Biochemist: The target is an archaeal Toprim domain-containing protein: MPKHREKSSNNKVKKLSTRLREKEEKILKILEQLAQEATKGTPIIVEGKKDVETLKRLSIEGNIVQAKAGGKSFLDALSEAEKFEKEEVILLLDFDRRGRELMKRLKQSLEKAKIKPNITFWRELRSIIGKEVKDVEGLASYMETLKRRINNS

The starting minibinder is: MKKINEELVEKIKKEMLKAYREGIEDGTKISLELALFPLRKDFKKLFGKEAFEEMKRAIEEGEFKSEEELREFIEKLVERAKKR

This is the structural model for those sequences.
Amino acid sequence: MPKHREKSSNNKVKKLSTRLREKEEKILKILEQLAQEATKGTPIIVEGKKDVETLKRLSIEGNIVQAKAGGKSFLDALSEAEKFEKEEVILLLDFDRRGRELMKRLKQSLEKAKIKPNITFWRELRSIIGKEVKDVEGLASYMETLKRRINNS
Amino acid sequence: MKKINEELVEKIKKEMLKAYREGIEDGTKISLELALFPLRKDFKKLFGKEAFEEMKRAIEEGEFKSEEELREFIEKLVERAKKR
């Protein structure tokens, strides 16, 4: 029985397809939970307009605040988020190094203001896709590519 | 005779001056904005809404070229508040 090449090849294709489906499933679960929080009215801070549009393409709508819109300061963005009067604010900035630094600084500012920062969705998404996707804007296209890879594997 | 909450004044000075020193390039403006946010309610209570907007504009326009200029700005607000 030719064990080496065919079994290894067949096993790798099966494992790759399974890994891609598991990855998609993890991301979709995170996005579903994020959508549930958005429906409750929990504010979500993103960087820009294209991130808002991407979240909408992913069926996530709600109190979404743009941190860098039209000359708006981070002070204005945090104040806007506070006006929704929720205990918690979801932070979903870029996944790259600058985004990580901003996440840390915004988290600290919210904590000092006695508002609970929620970085869970950002952290979980970044851990799965952070090497491939730099920002929320790129997430919808990534999901389309992932689905295509699954279907073609 | 108007008593001002000196403890709150010192907190605001400390946090804002710390933020100025910790500014990292493009971050001095951001650093000050993020320090001001948790202080916003105390700042407005102590100095008034108009003074808060003055501080926001000064940060946005990069008016603080040194820690001393920021300190002087706050001291002016303190003196203004004592006279009210």
């Amino acid at each position: 029985m030719p064990k080496h090449r065919e079994k290894s090849s067949n096993n790798k294709v099966k494992k790759l397809s399974t890994r891609l489906r598991e990855k998609e499933e993890k991301i979709l679960k995170i996005l579903e939970q994020l959508a549930q929080e958005a429906t409750k009215g929990t504010p979500i801070i993103v960087e820009g307009k294209k991130d808002v549009e991407t979240l909408k393409r992913l069926s996530i709508e709600g109190n979404i605040v743009q941190a860098k819109a039209g000359g708006k300061s981070f002070l204005d963005a945090l104040s806007e988020a506070e006006k929704f009067e929720k205990e918690e604010v979801i932070l979903l900035l870029d996944f790259d190094r600058r985004g990580r630094e901003l996440m840390k600084r915004l988290k600290q500012s919210l904590e000092k203001a006695k508002i609970k920062p929620n970085i869970t969705f950002w952290r979980e998404l970044r851990s799965i896709i952070g090497k491939e996707v730099k920002d929320v804007e790129g997430l919808a296209s990534y999901m389309e590519t992932l689905k295509r890879r699954i279907n073609n594997s | 005779m108007k008593k001002i909450n000196e403890e709150l004044v010192e907190k605001i000075k400390k946090e804002m001056l710390k933020a100025y020193r910790e500014g990292i390039e493009d971050g001095t403006k951001i650093s000050l904005e993020l320090a001001l946010f948790p202080l916003r309610k105390d700042f407005k209570k102590l100095f008034g809404k108009e003074a808060f907007e003055e501080m926001k504009r000064a940060i946005e326009e990069g008016e603080f070229k040194s820690e001393e200029e920021l300190r002087e700005f706050i001291e002016k607000l303190v003196e203004r508040a004592k006279k009210r």

Structural biologist: All the structures and binding effects here are model predictions, not experimental findings.

Biochemist: What does Glu33→Arg/Arg40→Pro do to the binder?

Structural biologist: Predicted binding is much weaker, with no reliable pose. Both sit in helix 2, where Glu33 hydrogen-bonds to the backbone of target Phe74 and Arg40 pairs with target Glu82. Reversing a charge or putting proline in a helix could each be responsible.

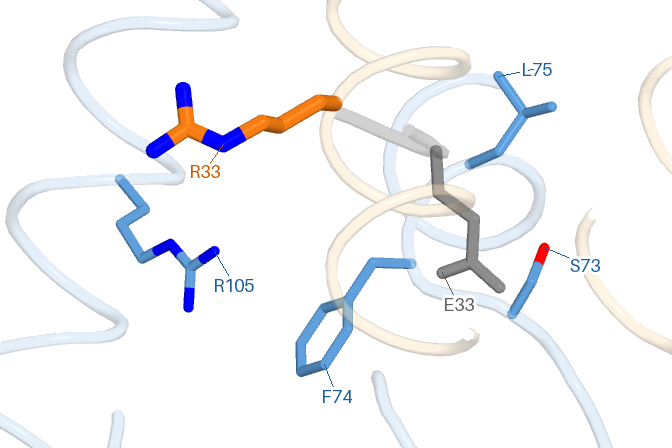
Glu33→Arg overlaid on the earlier pose near target Ser73, Phe74, Leu75 and Arg105, with the old side chain gray, the new one orange and target residues blue. Each close-up shows one of several predicted models, with close polar atoms joined by dashes; only those that persist from model to model count as bonds in the text.

Biochemist: And Glu25→Lys/Glu72→Lys?

Structural biologist: Computed binding goes up, making this variant the current lead. Neither position, in a loop and helix 4 respectively, holds a steady target contact before or after, so the contacts don't explain the gain.

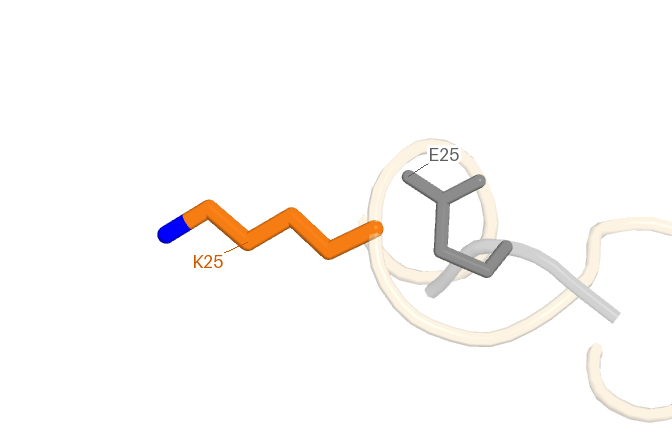
Glu25→Lys, with the old binder overlaid on the new pose.

Biochemist: What about Ile30→Lys/Leu34→Glu in helix 2?

Structural biologist: Predicted binding is about the same, so the lead stays. Ile30 rests against target Phe74 and Leu102, and Leu34 against Arg105, Leu106 and Ser109. Afterwards, Lys30 lies along Arg105, while Glu34 touches Phe74 and forms a salt bridge with Arg105, as does binder Glu33. Charge pairing may offset the lost hydrophobic packing.

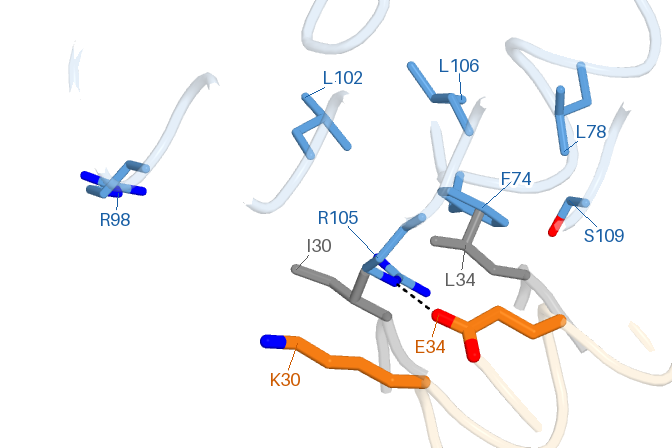
Ile30→Lys/Leu34→Glu near target Phe74, Leu102, Arg105, Leu106 and Ser109.

Biochemist: And Leu34→Glu alone?

Structural biologist: It is predicted to destabilize the complex severely, leaving no dependable pose. A carboxylate probably suits leucine's partly hydrophobic site poorly, and the previous variant apparently tolerates it only because Lys30 comes with it.

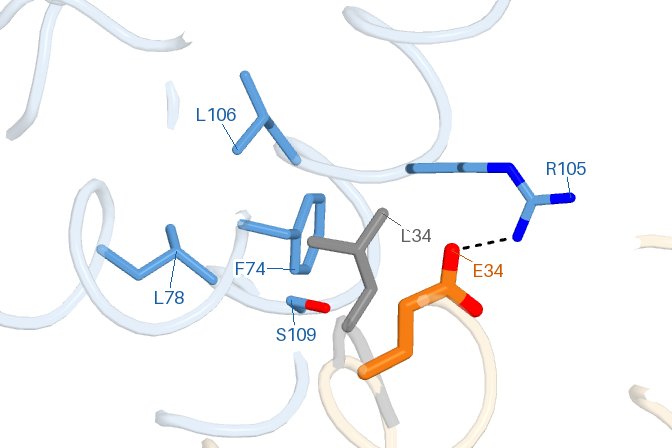
Leu34→Glu near target Phe74, Leu78, Arg105, Leu106 and Ser109.

Biochemist: How does Glu33→Arg/Phe52→Leu fare?

Structural biologist: Computed binding goes down sharply, and the binder's placement becomes uncertain. Arginine lacks the carboxylate that can accept a hydrogen bond from target Phe74's backbone, while helix 3 loses the ring that meets target Leu75. Both Arg33 variants do poorly, but neither isolates that swap.

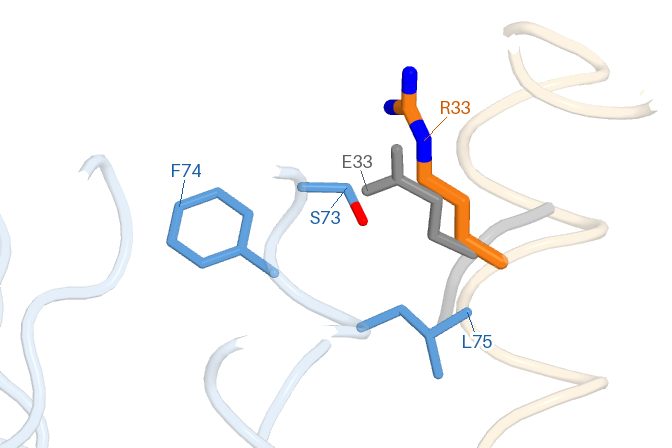
Glu33→Arg near target Ser73, Phe74 and Leu75.

Biochemist: What happens with Leu34→Asn/Phe37→Ala?

Structural biologist: Predicted binding is far weaker, without a convincing pose. In the lead, helix 2 sets Phe37 among target Leu75, Leu78, Ser79, Ala113 and Ile115. Removing that ring while making position 34 polar probably strips away much of the hydrophobic interface.

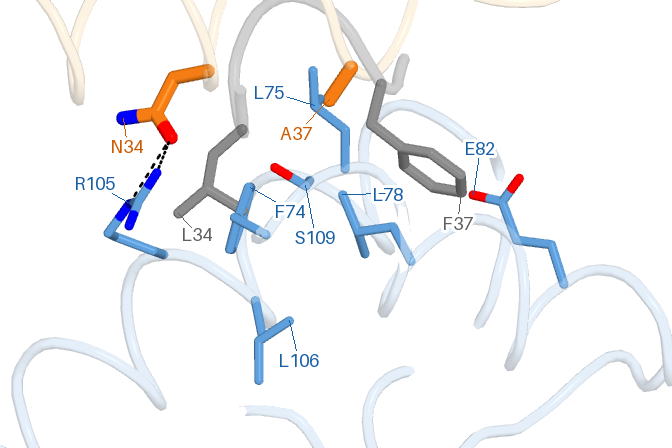
Leu34→Asn/Phe37→Ala near target Leu75, Leu78, Arg105, Leu106 and Ser109.

Biochemist: And Leu34→Glu/Lys56→Met?

Structural biologist: Computed binding goes down steeply, and no clear pose emerges. Lys56, in helix 3, lies against target Leu75 and pairs with Asp76, a salt bridge methionine cannot make. But Glu34 alone already does comparable damage, so the cost of Met56 is unknown.

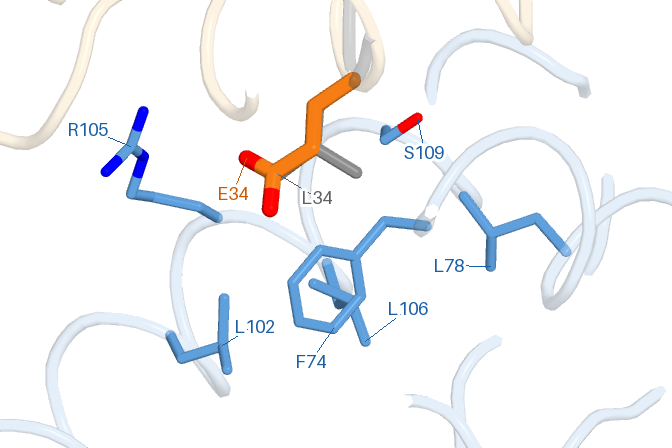
Leu34→Glu overlaid on the earlier pose near target Phe74, Arg105, Leu106 and Ser109.

Biochemist: What does Ser31→Ala do?

Structural biologist: Predicted binding is weaker. Both side chains merely graze target Arg105 from helix 2, so the contacts offer no clear reason for the hydroxyl to matter.

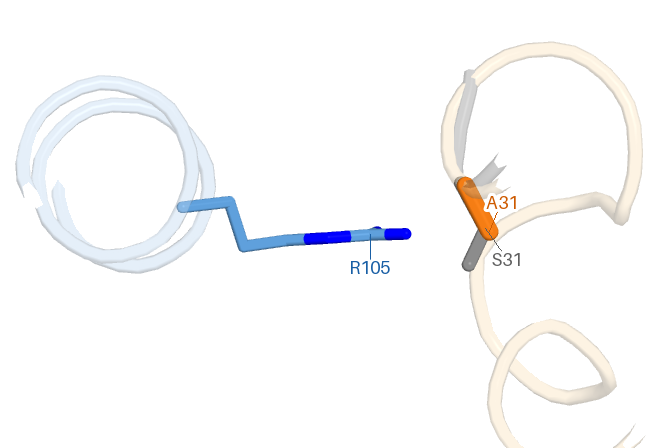
Ser31→Ala beside target Arg105.

Biochemist: How about Leu34→Trp?

Structural biologist: The swap is predicted to destabilize the complex greatly, with no trustworthy pose. Tryptophan is hydrophobic but probably too bulky for leucine's place against target Arg105, Leu106 and Ser109.

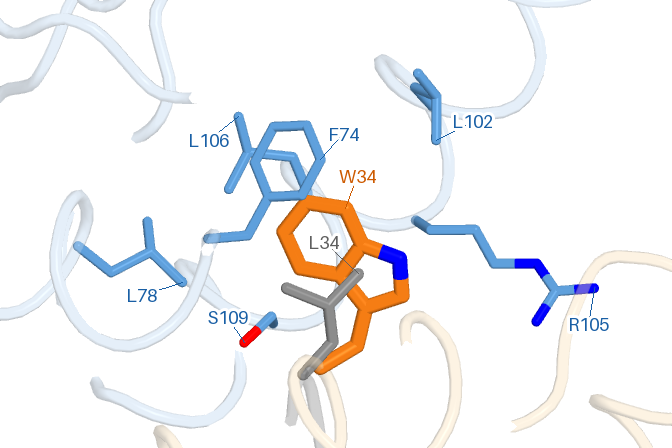
Leu34→Trp near target Phe74, Leu102, Arg105, Leu106 and Ser109.

Biochemist: And Asp26→Thr?

Structural biologist: Predicted binding is stronger, and this becomes the current lead. In the preceding lead, the loop residue Asp26 sits near target Glu101, placing like charges together. Neutral threonine hydrogen-bonds to target Arg105 instead. Relieving the repulsion and adding that bond may both help.

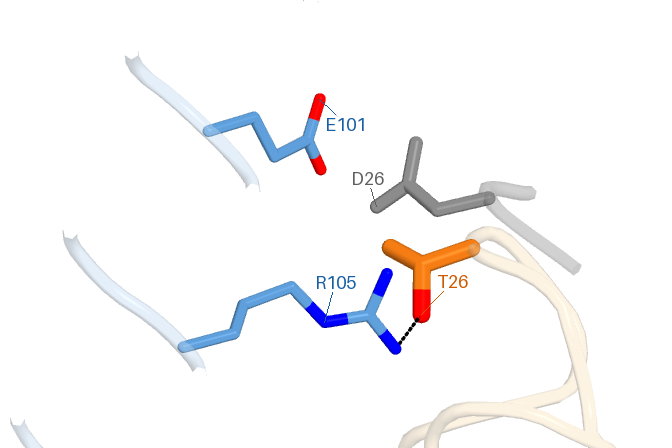
Asp26→Thr near target Glu101 and Arg105.

Biochemist: What comes of Phe37→Leu?

Structural biologist: Computed binding goes down a long way. Leucine still reaches target Leu75, Leu78, Ala113 and Ile115, but trades Ser79 for Phe74. Binder Leu34 also loses target Arg105, and binder Lys41 loses its salt bridge to Glu82. The smaller side chain seems to fill the site less well and let the helix shift.

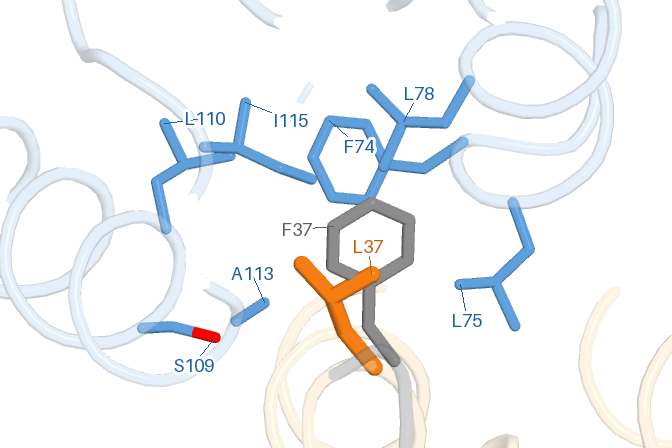
Phe37→Leu among target Phe74, Leu75, Leu78, Ala113 and Ile115.

Biochemist: And Arg40→Ser?

Structural biologist: It is predicted to stabilize the complex and joins the current lead. The salt bridge from helix 2 to target Glu82 disappears, and serine only brushes target Leu75, but binder Phe37 gains contact with target Leu110. A shorter neighbor may let the ring settle better. That also makes the lost salt bridge an unlikely explanation for the earlier Pro40 variant's result.

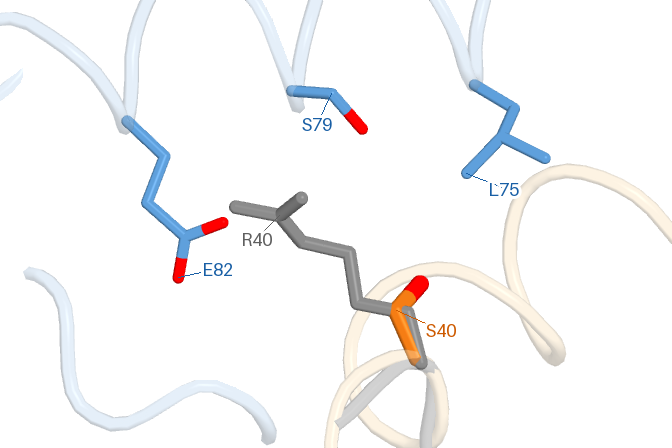
Arg40→Ser near target Leu75, Ser79 and Glu82.

Biochemist: What about Phe37→His?

Structural biologist: Predicted binding is much weaker, and the pose is unresolved. Histidine keeps an aromatic ring, but a smaller, polar one, probably ill-suited to a site lined by target Leu75, Leu78, Leu110 and Ala113.

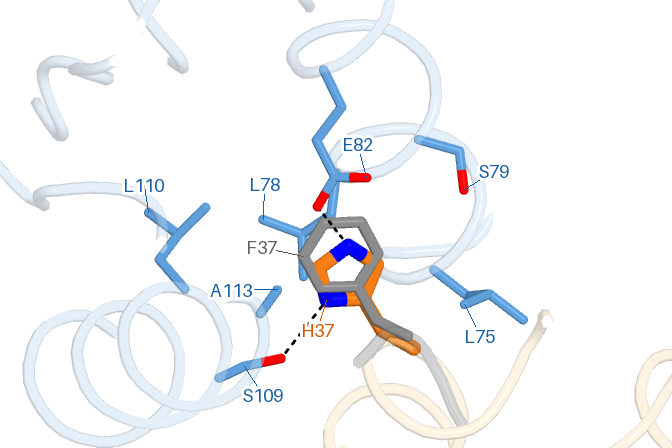
Phe37→His near target Leu75, Leu78, Leu110 and Ala113.

Biochemist: How does Ile24→Glu/Lys49→Glu compare?

Structural biologist: Computed binding is essentially unchanged, and the lead is kept. These positions, in helices 1 and 3, make no lasting target contact either way. Binder Thr26's hydrogen bond to target Arg105 reappears here, suggesting that it comes and goes between predictions.

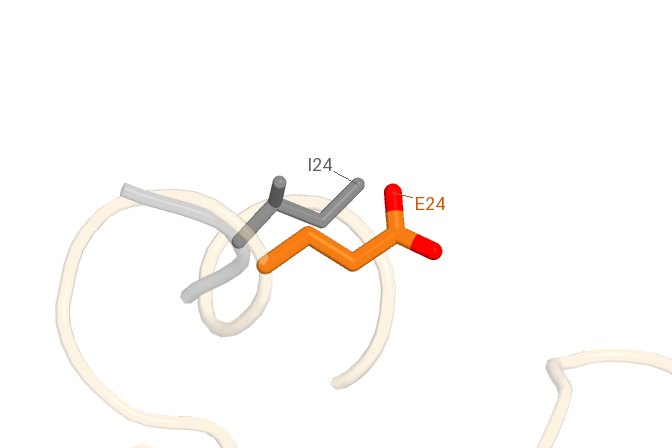
Ile24→Glu on the binder.

Biochemist: And Ile30→Ala?

Structural biologist: Computed binding goes down drastically. Isoleucine spans target Phe74 and Arg105, whereas alanine reaches only Phe74. Binder Glu33 exchanges its packing against target Leu75 for extra hydrogen bonds, and binder Glu60 comes near the like-charged target Asp76. Position 30 seems to need bulk to keep the binder seated.

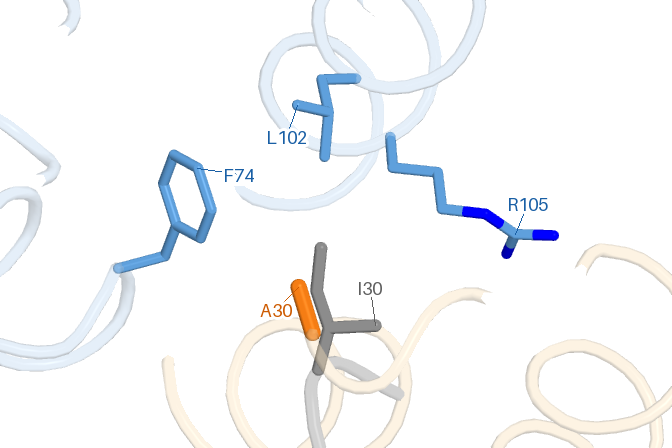
Ile30→Ala near target Phe74, Leu102 and Arg105.

Biochemist: What does Leu70→Val/Lys76→Glu do?

Structural biologist: Predicted binding holds about level, so neither swap is kept. Both lie in the binder's helix 4, with no steady target contact before or after.

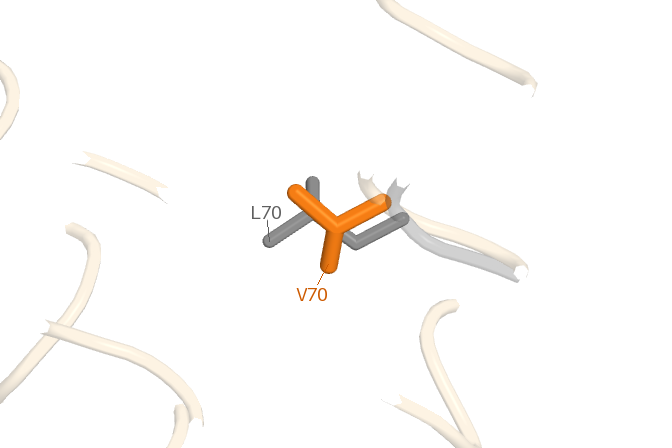
Leu70→Val on the binder.

Biochemist: And Glu69→Asp?

Structural biologist: Computed binding hardly moves, and the lead stands. This shortens an acidic side chain in helix 4, and neither version engages the target consistently.

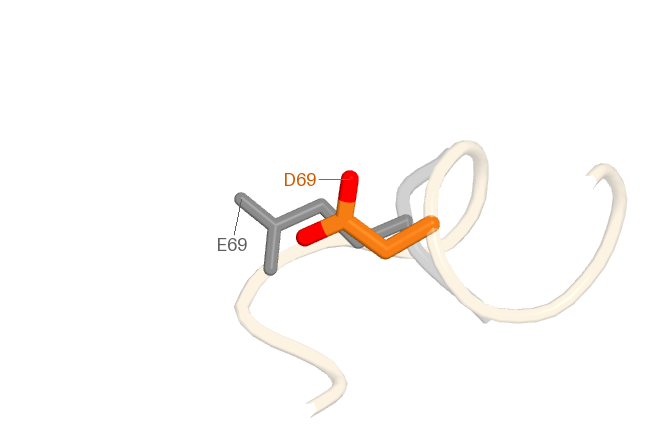
Glu69→Asp on the binder.

Biochemist: Which design is best overall?

Structural biologist: The one carrying Glu25→Lys/Asp26→Thr/Arg40→Ser/Glu72→Lys, with a confidently modelled interface and far stronger predicted binding than the start.

Its sequence is: MKKINEELVEKIKKEMLKAYREGIKTGTKISLELALFPLSKDFKKLFGKEAFEEMKRAIEEGEFKSEEELRKFIEKLVERAKKR

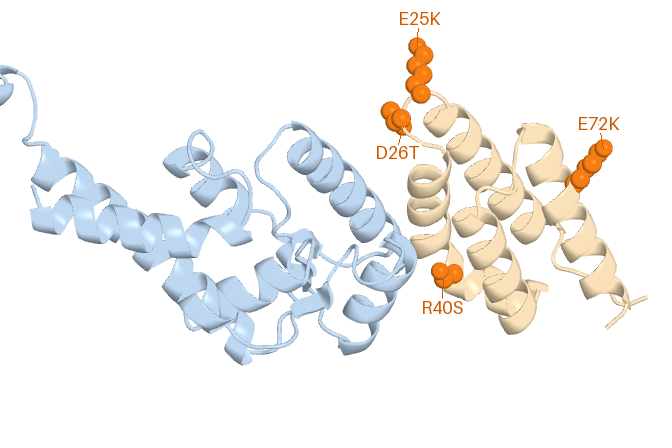
The final complex, with the target pale blue, the binder pale orange and side chains that differ from the start as orange spheres.

Biochemist: So what does this target want from a binder?

Structural biologist: The predictions favor a hydrophobic face on helix 2. Position 37 wants a large nonpolar ring, phenylalanine, against target Leu75, Leu78, Leu110, Ala113 and Ile115. Position 34 suits a mid-sized leucine against target Arg105, Leu106 and Ser109, and position 30 needs isoleucine's reach to Phe74 and Arg105.

Around that core, binder Glu33 bonds to the target backbone at Phe74, Lys56 pairs with target Asp76, Leu36 covers target Leu75, and Pro38 meets target Lys112 and Ala113, though none is tested alone. At the edges, the models prefer neutral threonine at 26 and serine at 31 and 40. The Lys25/Lys72 pair also helps, for reasons the contacts don't show.

The predictions argue against smaller or polar residues at 37, alanine at 30, and tryptophan at 34, or glutamate there without Lys30. Arginine at 33 and proline at 40 remain suspect, having appeared only alongside another swap.